The target is a PhoU domain-containing protein from an unclassified member of Candidatus Melainabacteria.

Target sequence: MTTRTPLRRDLADLKQKVYILGEKCIEISDLYNSLLESYSNKLEERLINITNEVKKESKELNDQCFLVLTLQQPLIRDLRFVIGSLQIVLSLEKSTEYYLSTISLLSGVHIIKAEIKDHLKKMASVVTELLKASLTLYLSFNLDSVKETTKLFSEINYLHDLLYKQILKEVACESGEKAQIEAQLLSTIRSLEKISDLIANITEQVYYIIVGKNQ

Starting binder sequence: RRRRLFDLDDFDEDDDDDRRFLRHARSFFKKLGWKELSFLENWLEKLLFDADEDDDDDDDDDDDSDDARERRRRRRLLRFFRALLRQYRRRRR

Modelled complex:
């Protein structure tokens, strides 16, 4: 069809900004992993500040997507790209809300059983790996990477189920403050699972954009 | 010609540019499946909800009238686009 240079530039700019938003989400996930290792009010404040940046940039990207949709008349493939990228932006933003919702619970992690703490750190680390792999998939549009994201997602689910059982066992055998902190870890692993689901949606949106399945 | 800002207060069905926008929106929706249209409608509802909250705050604060005008313009454009989408979805059902 016709070459649409202003649309091409808008789509390229959109893609780059979505990737940059994703890099900020990676930084949030790295901070979360550091807080799990050793809690710090300073790192918590930094994570909160970056979350606020993500919210602001997500709002700007929503406005940009809206302008492209209404002003540029994207063709069906470019239309899927805008819609898919918008869904990725919303998934990234929502994932940061899940990180933030459990951040205060990390101050008590130092008193839990070392085995549970180690598995929790591993689960959070694999979520970071999944996020990185999914953003690389978005940037490259190379479906060969789907095997890696599928493997990482499966590992996260395995660690979730393992931790769920370990935590319930410890809660059943304990009382007082330690039992309360361990019960709060159920919320933490649930949030990490929700984050991994949101990140898996990024892979689904990339597939949608590339393959072009319409209903 | 390169970029147009829609102004819903001045929408005129007799204006060639406004008629082209209306045809563009309908052609755009025609290319989407039901899932994409549903996603877009929910997305626009969220944007309008957030914009309505910002507008209530801005009505009490006149610190930057240019920003306030732009936010009001964007909100009106969002309402117009949502209305077109809802009308299209009702008819396509």
């Amino acid at each position: 069809m016709t070459t649409r240079t202003p649309l091409r530039r808008d789509l390229a700019d959109l893609k780059q900004k979505v990737y940059i938003l994703g890099e900020k989400c990676i930084e949030i996930s790295d901070l979360y992993n550091s807080l799990l290792e050793s809690y710090s009010n300073k790192l918590e404040e930094r994570l909160i500040n970056i979350t606020n940046e993500v919210k602001k940039e997500s709002k700007e990207l929503n406005d940009q997507c809206f302008l492209v949709l209404t002003l540029q008349q994207p063709l069906i493939r470019d239309l899927r790209f805008v819609i898919g990228s918008l869904q990725i932006v919303l998934s990234l933003e929502k994932s940061t809300e899940y990180y933030l919702s459990t951040i205060s619970l990390l101050s008590g992690v130092h008193i839990i059983k070392a085995e549970i703490k180690d598995h929790l750190k591993k689960m959070a680390s694999v979520v970071t790996e999944l996020l990185k792999a999914s953003l690389t998939l978005y940037l490259s549009f190379n479906l060969d990477s789907v095997k890696e994201t599928t493997k990482l997602f499966s590992e996260i689910n395995y660690l979730h189920d393992l931790l769920y059982k370990q935590i319930l066992k410890e809660v059943a055998c304990e009382s007082g403050e330690k039992a309360q902190i361990e019960a709060q870890l159920l919320s933490t692993i649930r949030s990490l699972e929700k984050i991994s689901d949101l990140i898996a949606n990024i892979t689904e949106q990339v597939y949608y954009i590339i393959v072009g399945k319409n209903q | 010609r390169r970029r147009r800002l829609f102004d819903l207060d001045d929408f005129d069905e007799d204006d060639d540019d406004d008629r082209r926008f209306l045809r563009h929106a309908r052609s755009f929706f025609k290319k989407l499946g039901w899932k994409e249209l549903s996603f877009l409608e929910n997305w626009l509802e969220k944007l309008l909800f957030d914009a309505d909250e910002d507008d209530d705050d801005d009505d009490d604060d006149d610190d930057d009238s240019d920003d306030a005008r732009e936010r009001r313009r964007r909100r009106r454009l969002l309402r117009f686009f949502r209305a077109l989408l809802r009308q299209y979805r009702r008819r396509r059902r």

All structures and outcomes described here are computed predictions, and none has been checked by experiment.

## Mutant 1: R4L and F39W

The binder's R4 has no lasting contact with the target, whereas F39, in its third helix, rests against target residues L86, Q87 and L90. With R4L and F39W, the mutant is a poorer predicted binder, and the starting design is kept. No reliable bound arrangement emerges. Tryptophan may be too bulky for this site, although R4L could also contribute.

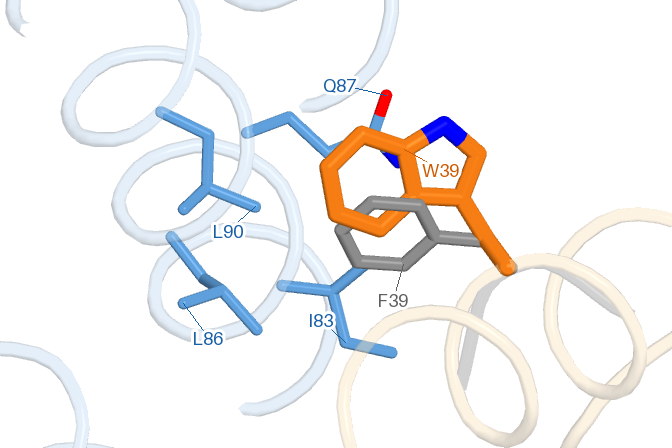
The F39W change beside target residues I83, L86, Q87 and L90, with the old side chain in gray, the new one in orange and the target's residues in blue. In every panel, a dashed line is a polar contact in that particular model; the text follows the consensus of the predictions, so the two can differ.

## Mutant 2: G33V and F39P

G33V alters a binder loop residue with no regular target contact, and F39P removes the ring lying against the target's L86, Q87 and L90. The result is a predicted loss, and neither change is retained. The binder's position becomes uncertain. Proline can disrupt a helix and valine restricts a loop more than glycine does, so either could be responsible.

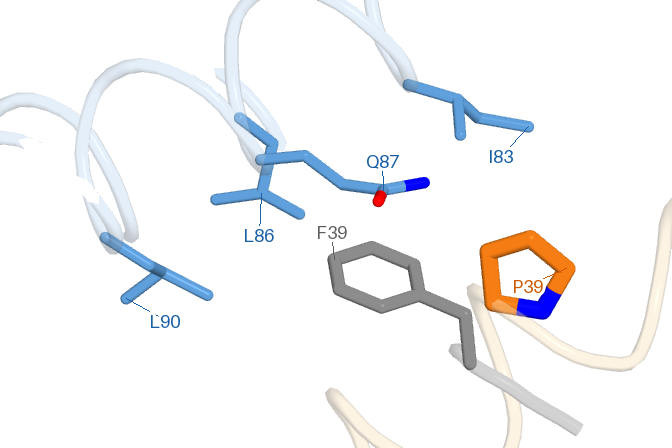
F39P, superimposed on the earlier design's pose, with target residues I83, L86, Q87 and L90.

## Mutant 3: W43F

W43, in the binder's third helix, hydrogen-bonds to the target's N62 and also touches C65, F66, L69 and L86. W43F alone gives a poorer predicted binder, so tryptophan stays. The mutant cannot be placed with confidence. Phenylalanine is smaller and lacks a hydrogen-bond donor, and the starting interface may be too fragile to absorb that difference.

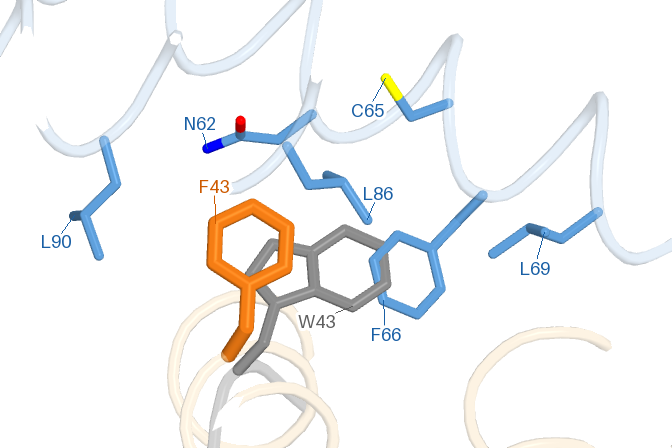
W43F among target residues N62, C65, F66, L69, L86 and L90.

## Mutant 4: R1G, F6R, F21R and F28Q

R1G and F6R alter binder residues without persistent target contacts. F21R and F28Q lie in the second helix, where F21 meets the target's T70 and F28 its L69 and L79. Together they bring a large predicted gain, and this mutant becomes the best design so far.

R21 reaches target residues T70, L71 and Q73, while Q28 touches L75 and hydrogen-bonds to the backbone of I76. The binder's H24 gains a hydrogen bond to the backbone of target P74, and its F29 meets target L79, although its D54 and F81 lose contacts. Long polar side chains may suit the accessible backbone around this target loop, but no single change can be credited.

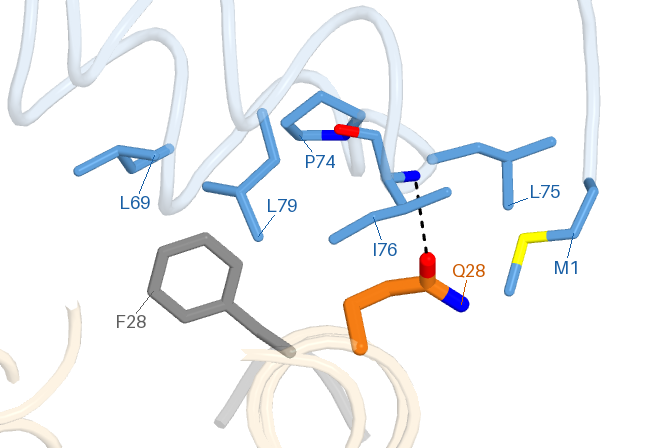
F28Q near target residues L69, P74, L75, I76 and L79.

## Mutant 5: R20S, F29V, F39M and R73Y

The binder's R20 and R73 only graze the target's Q73 and L71, respectively. Its F29 contacts target L79, and its F39 spans I83, L86, Q87 and L90. Combining R20S, F29V, F39M and R73Y yields a much poorer predicted binder, which is set aside. No dependable complex is modelled. Removing both aromatic rings plausibly costs hydrophobic contact, though the arginine changes may matter too.

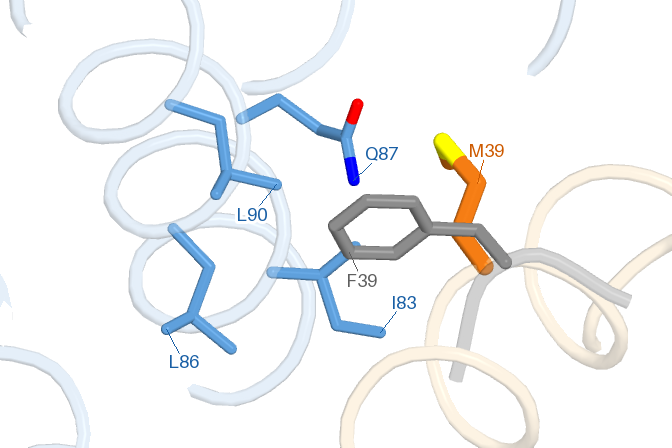
F39M facing target residues I83, L86, Q87 and L90.

## Mutant 6: R74F and L78I

In the binder's fourth helix, R74 forms a salt bridge with the target's D63, and both R74 and L78 touch its F66. With R74F and L78I, the mutant is a better predicted binder and takes over as the best design so far.

F74 lies against target D63, F66 and L67, and I78 stays on F66. The binder shifts, bringing its L22, Q28 and F81 onto target T70, L79 and F66, respectively, while H24 gives up its hydrogen bonds to the target's loop backbone. Covering the nonpolar F66 and L67 may be worth more than an exposed salt bridge, although the share due to L78I is unknown.

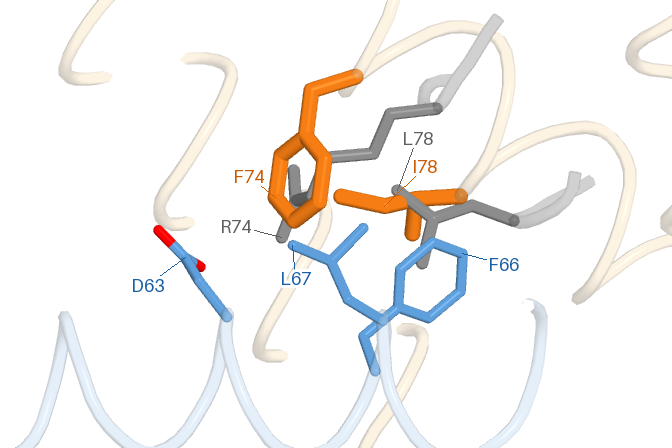
R74F and L78I alongside target residues D63, F66 and L67.

## Mutant 7: K31M

K31, in the binder's second helix, leans against the target's I76. K31M produces a large predicted loss, and lysine is retained. M31 still touches I76, but the binder moves: its L22 leaves target T70, and its Q28 trades target L79 for L75 and the I76 backbone, among other adjustments. The local contacts do not explain so large an effect.

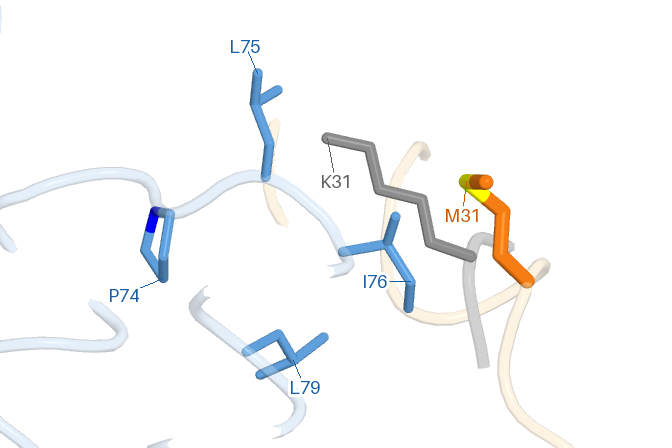
K31M near target residues P74, L75, I76 and L79.

## Mutant 8: A25P

The small A25, also in the binder's second helix, sits against the target's T70 and Q73. The A25P mutant is a far poorer predicted binder and is not carried forward. P25 keeps only Q73, and as the binder shifts, its Q28 leaves target L79 and its F74 leaves target L67. Proline lacks the backbone NH needed for helical hydrogen bonding and probably distorts this closely fitted segment.

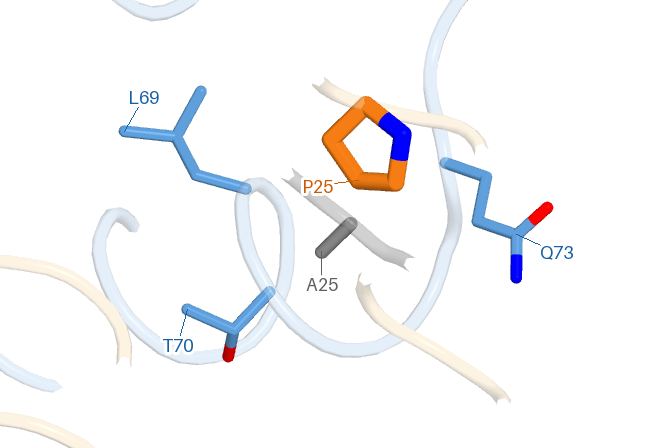
A25P next to target residues L69, T70 and Q73.

## Mutant 9: F74H

The binder's F74 covers target residues D63, F66 and L67. Replacing it through F74H gives a predicted loss, so phenylalanine remains. H74 touches only F66, and the binder's L22, Q28 and F81 lose the contacts gained in mutant 6, even as H24 recovers its hydrogen bonds. This isolated change suggests that the site prefers a nonpolar ring to a smaller, polar one.

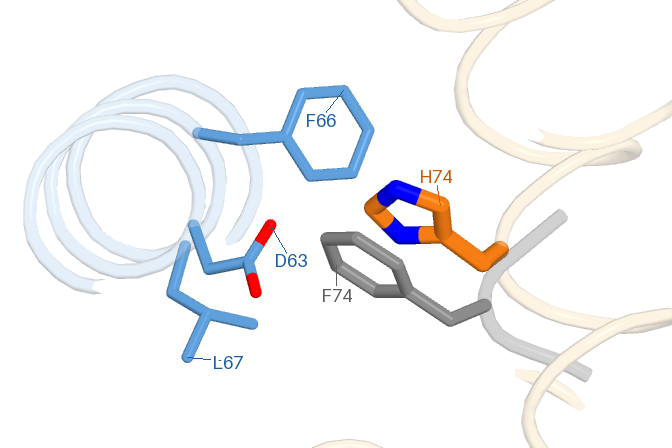
F74H with target residues D63, F66 and L67.

## Mutant 10: L77M

L77, in the binder's fourth helix, is another residue bordering the target's F66. L77M makes a better predicted binder, which becomes the best design so far. M77 keeps that contact, and the salt bridge between binder D54 and target K59 returns. Flexible, unbranched methionine may fit around the ring more easily than leucine, though the contacts alone do not establish this.

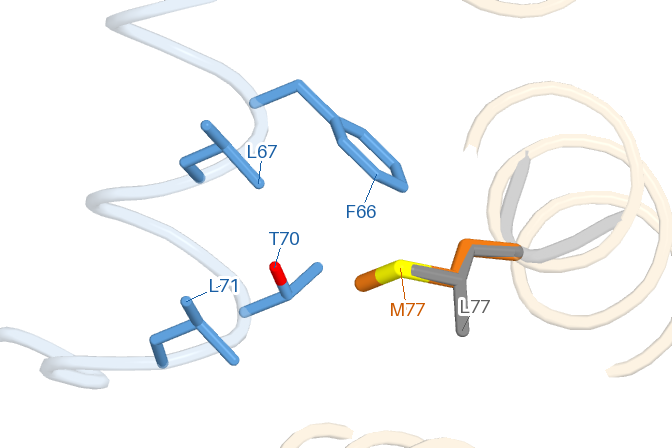
L77M near target residues F66, L67, T70 and L71.

## Mutant 11: W43F

W43F is now made in the best design so far, where W43 still hydrogen-bonds to target N62 and touches C65, F66, L69 and L86. Predicted binding is about the same, and the change is not adopted.

F43 contacts target N62, F66 and L86 without the hydrogen bond. The binder's K46 and L47 pick up target L90 and D63, respectively, while its L32 loses I83. The contrast with mutant 3 suggests that a better-supported interface can tolerate the smaller ring.

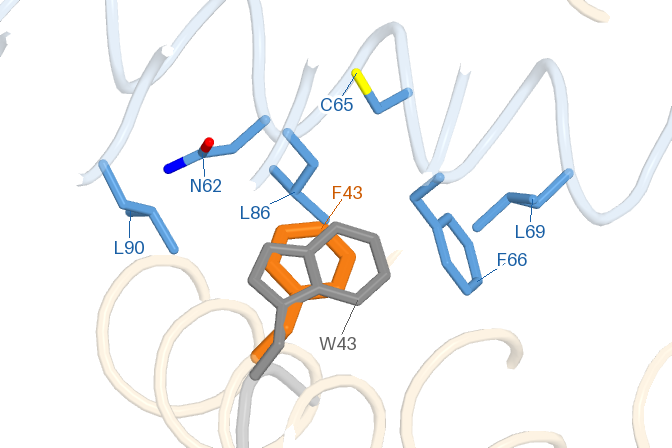
W43F in the later design, among target residues N62, C65, F66, L69, L86 and L90.

## Mutant 12: R75I and F81V

In the binder's fourth helix, R75 has no sustained target contact, while F81 lies across the target's F66 and T70. A large predicted loss follows from R75I and F81V, and both are discarded.

I75 remains out of contact, and V81 reaches only F66. The binder's second helix gains contacts around target P74 and L79, but its R21, L22 and A25 lose interactions with T70 or Q73. Valine may be too short to replace the ring, although R75I could act indirectly.

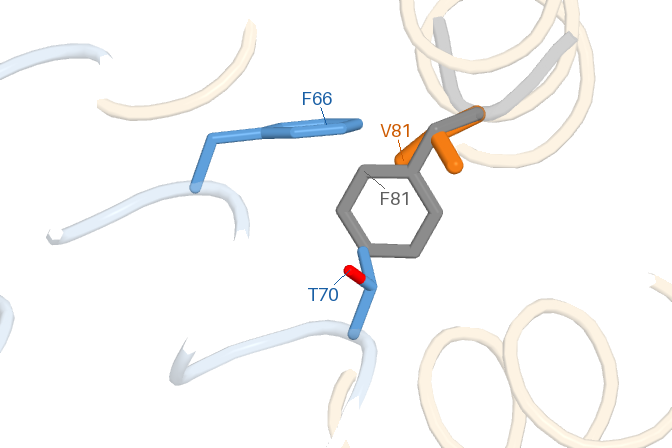
F81V beside target residues F66 and T70.

## Mutant 13: R21I, F39Y, K46E and F81L

The binder's R21 touches target L71 and makes a backbone hydrogen bond with Q73. Its F39 covers target I83, L86, Q87 and L90, its F81 meets F66 and T70, and its K46 has no regular partner. With R21I, F39Y, K46E and F81L, it is a much poorer predicted binder, and the changes are dropped. Its placement is unresolved. An added hydroxyl at 39 or a lost ring at 81 might hurt, but the effects cannot be separated.

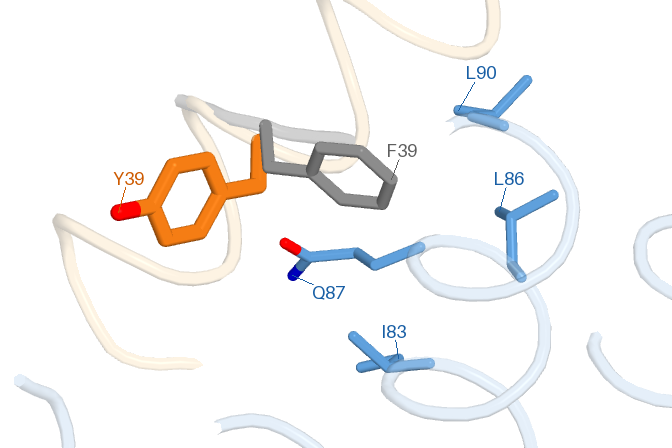
F39Y, overlaid on the earlier design's pose, with target residues I83, L86, Q87 and L90.

## Mutant 14: K31E, D54Y, M77E and F81I

Here the binder's K31 only brushes target L79, and its D54 pairs with target K59. Its M77 and F81 both contact target F66, with F81 also reaching T70. K31E, D54Y, M77E and F81I together cause a large predicted loss, leaving the best design so far unchanged.

E31 meets target L75, I76 and L79 and hydrogen-bonds to the I76 backbone, while E77 and I81 keep their predecessors' partners. Y54 loses the salt bridge, however, and the shifted binder gives up second-helix interactions with target T70 and Q73. A charge against the nonpolar F66 is another plausible cost. New contacts evidently need not improve the prediction.

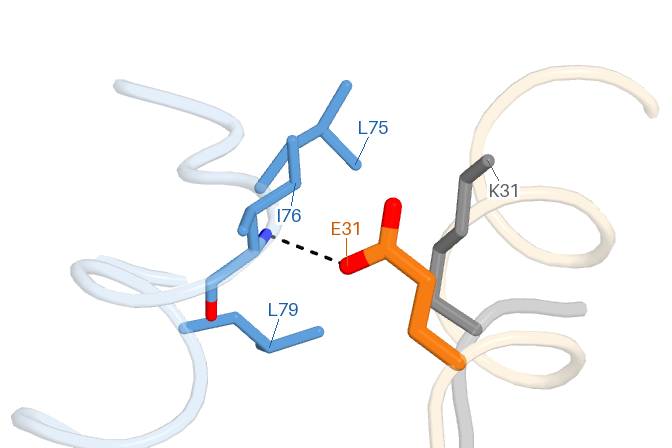
K31E facing target residues L75, I76 and L79.

## Mutant 15: A25S

A25S adds just a hydroxyl to the binder residue nestled against the target's Q73. The mutant is a far poorer predicted binder, so alanine stays. S25 makes only glancing contact with target L69 and Q73, and the binder's Q28 loses its hydrogen bond to the L69 backbone. Taken with A25P, this suggests a need for a small, nonpolar residue that favors a helix.

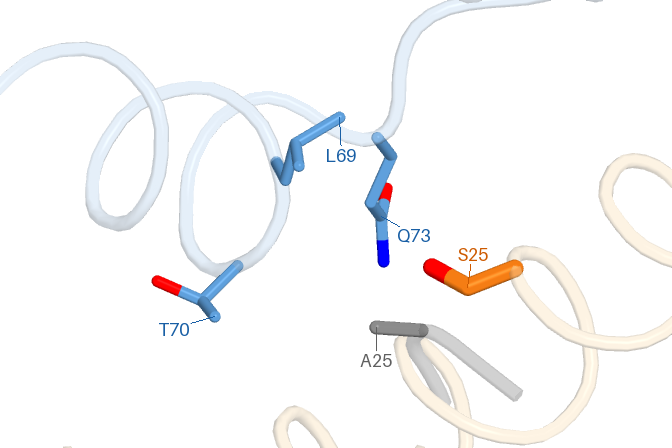
A25S beside target residues L69, T70 and Q73.

## Mutant 16: K35L, E36A, F39V and M77L

In the binder's third helix, K35 skims target N214, E36 hydrogen-bonds to target Y208, and F39 covers I83, L86, Q87 and L90. The binder's M77 adjoins target F66. Making K35L, E36A, F39V and M77L brings a large predicted loss, and none is kept. No convincing binding position is found. The mutant removes a hydrogen-bonding group, shrinks a hydrophobic side chain and reverses the change in mutant 10, so the costs may accumulate.

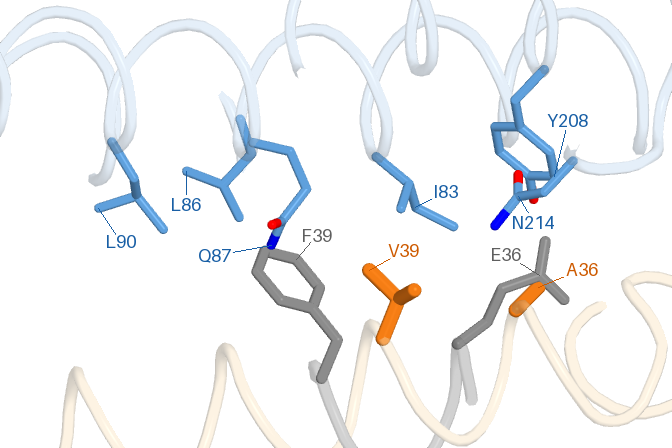
F39V and E36A with target residues I83, L86, Q87, L90, Y208 and N214.

## Mutant 17: L8F, H24R, K31M and W43L

The binder's L8 has no stable target contact, and its H24 and K31 lightly touch target Q73 and L79, respectively. Its W43 engages target N62, C65, F66, L69 and L86. With L8F, H24R, K31M and W43L, the mutant is a much poorer predicted binder and is passed over. The complex cannot be modelled reliably. Leucine may underfill the site at 43, but K31M was already costly alone, so the cause remains open.

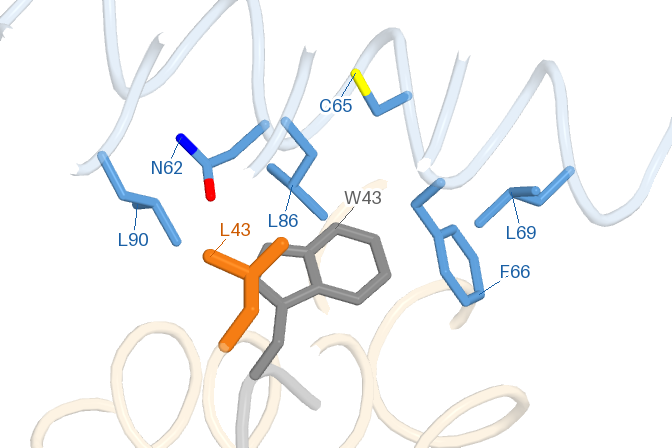
W43L, placed on the earlier design's pose, among target residues N62, C65, F66, L69, L86 and L90.

## The final design and the target's preferences

The best design overall is mutant 10, which carries R1G, F6R, F21R, F28Q, R74F, L77M and L78I. It is a far better predicted binder than the starting design, and its interface is modelled with confidence.

Final binder sequence: GRRRLRDLDDFDEDDDDDRRRLRHARSQFKKLGWKELSFLENWLEKLLFDADEDDDDDDDDDDDSDDARERRRFRRMIRFFRALLRQYRRRRR

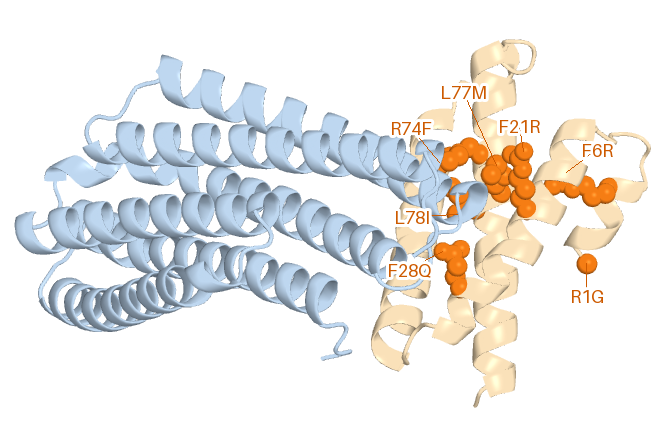
The whole final complex, with the target in pale blue, the binder in pale orange and the side chains that differ from the start as orange spheres.

The predictions favor a nonpolar surround for the target's F66, supplied by binder residues W43, L44, L47, F74, M77, I78 and F81. Phenylalanine is preferred to histidine at 74, and methionine to leucine at 77. Position 43 suits an aromatic ring, with tryptophan the safer choice because it also serves in the starting design.

The binder's L32 and F39 cover the adjoining target surface from L79 to L90. Every mutant replacing F39 or F81 is a predicted loss, although each carries other changes. Polar support comes from binder E36 with target Y208 and binder D54 with target K59.

Near the target's T70 and Q73, the predictions favor alanine at binder position 25, accompanied by L22 and the long polar R21 and Q28, whose individual contributions are unresolved. They argue against proline or serine at 25 and methionine at 31, and, less directly, against placing charge on the target's F66 or shrinking the rings around it.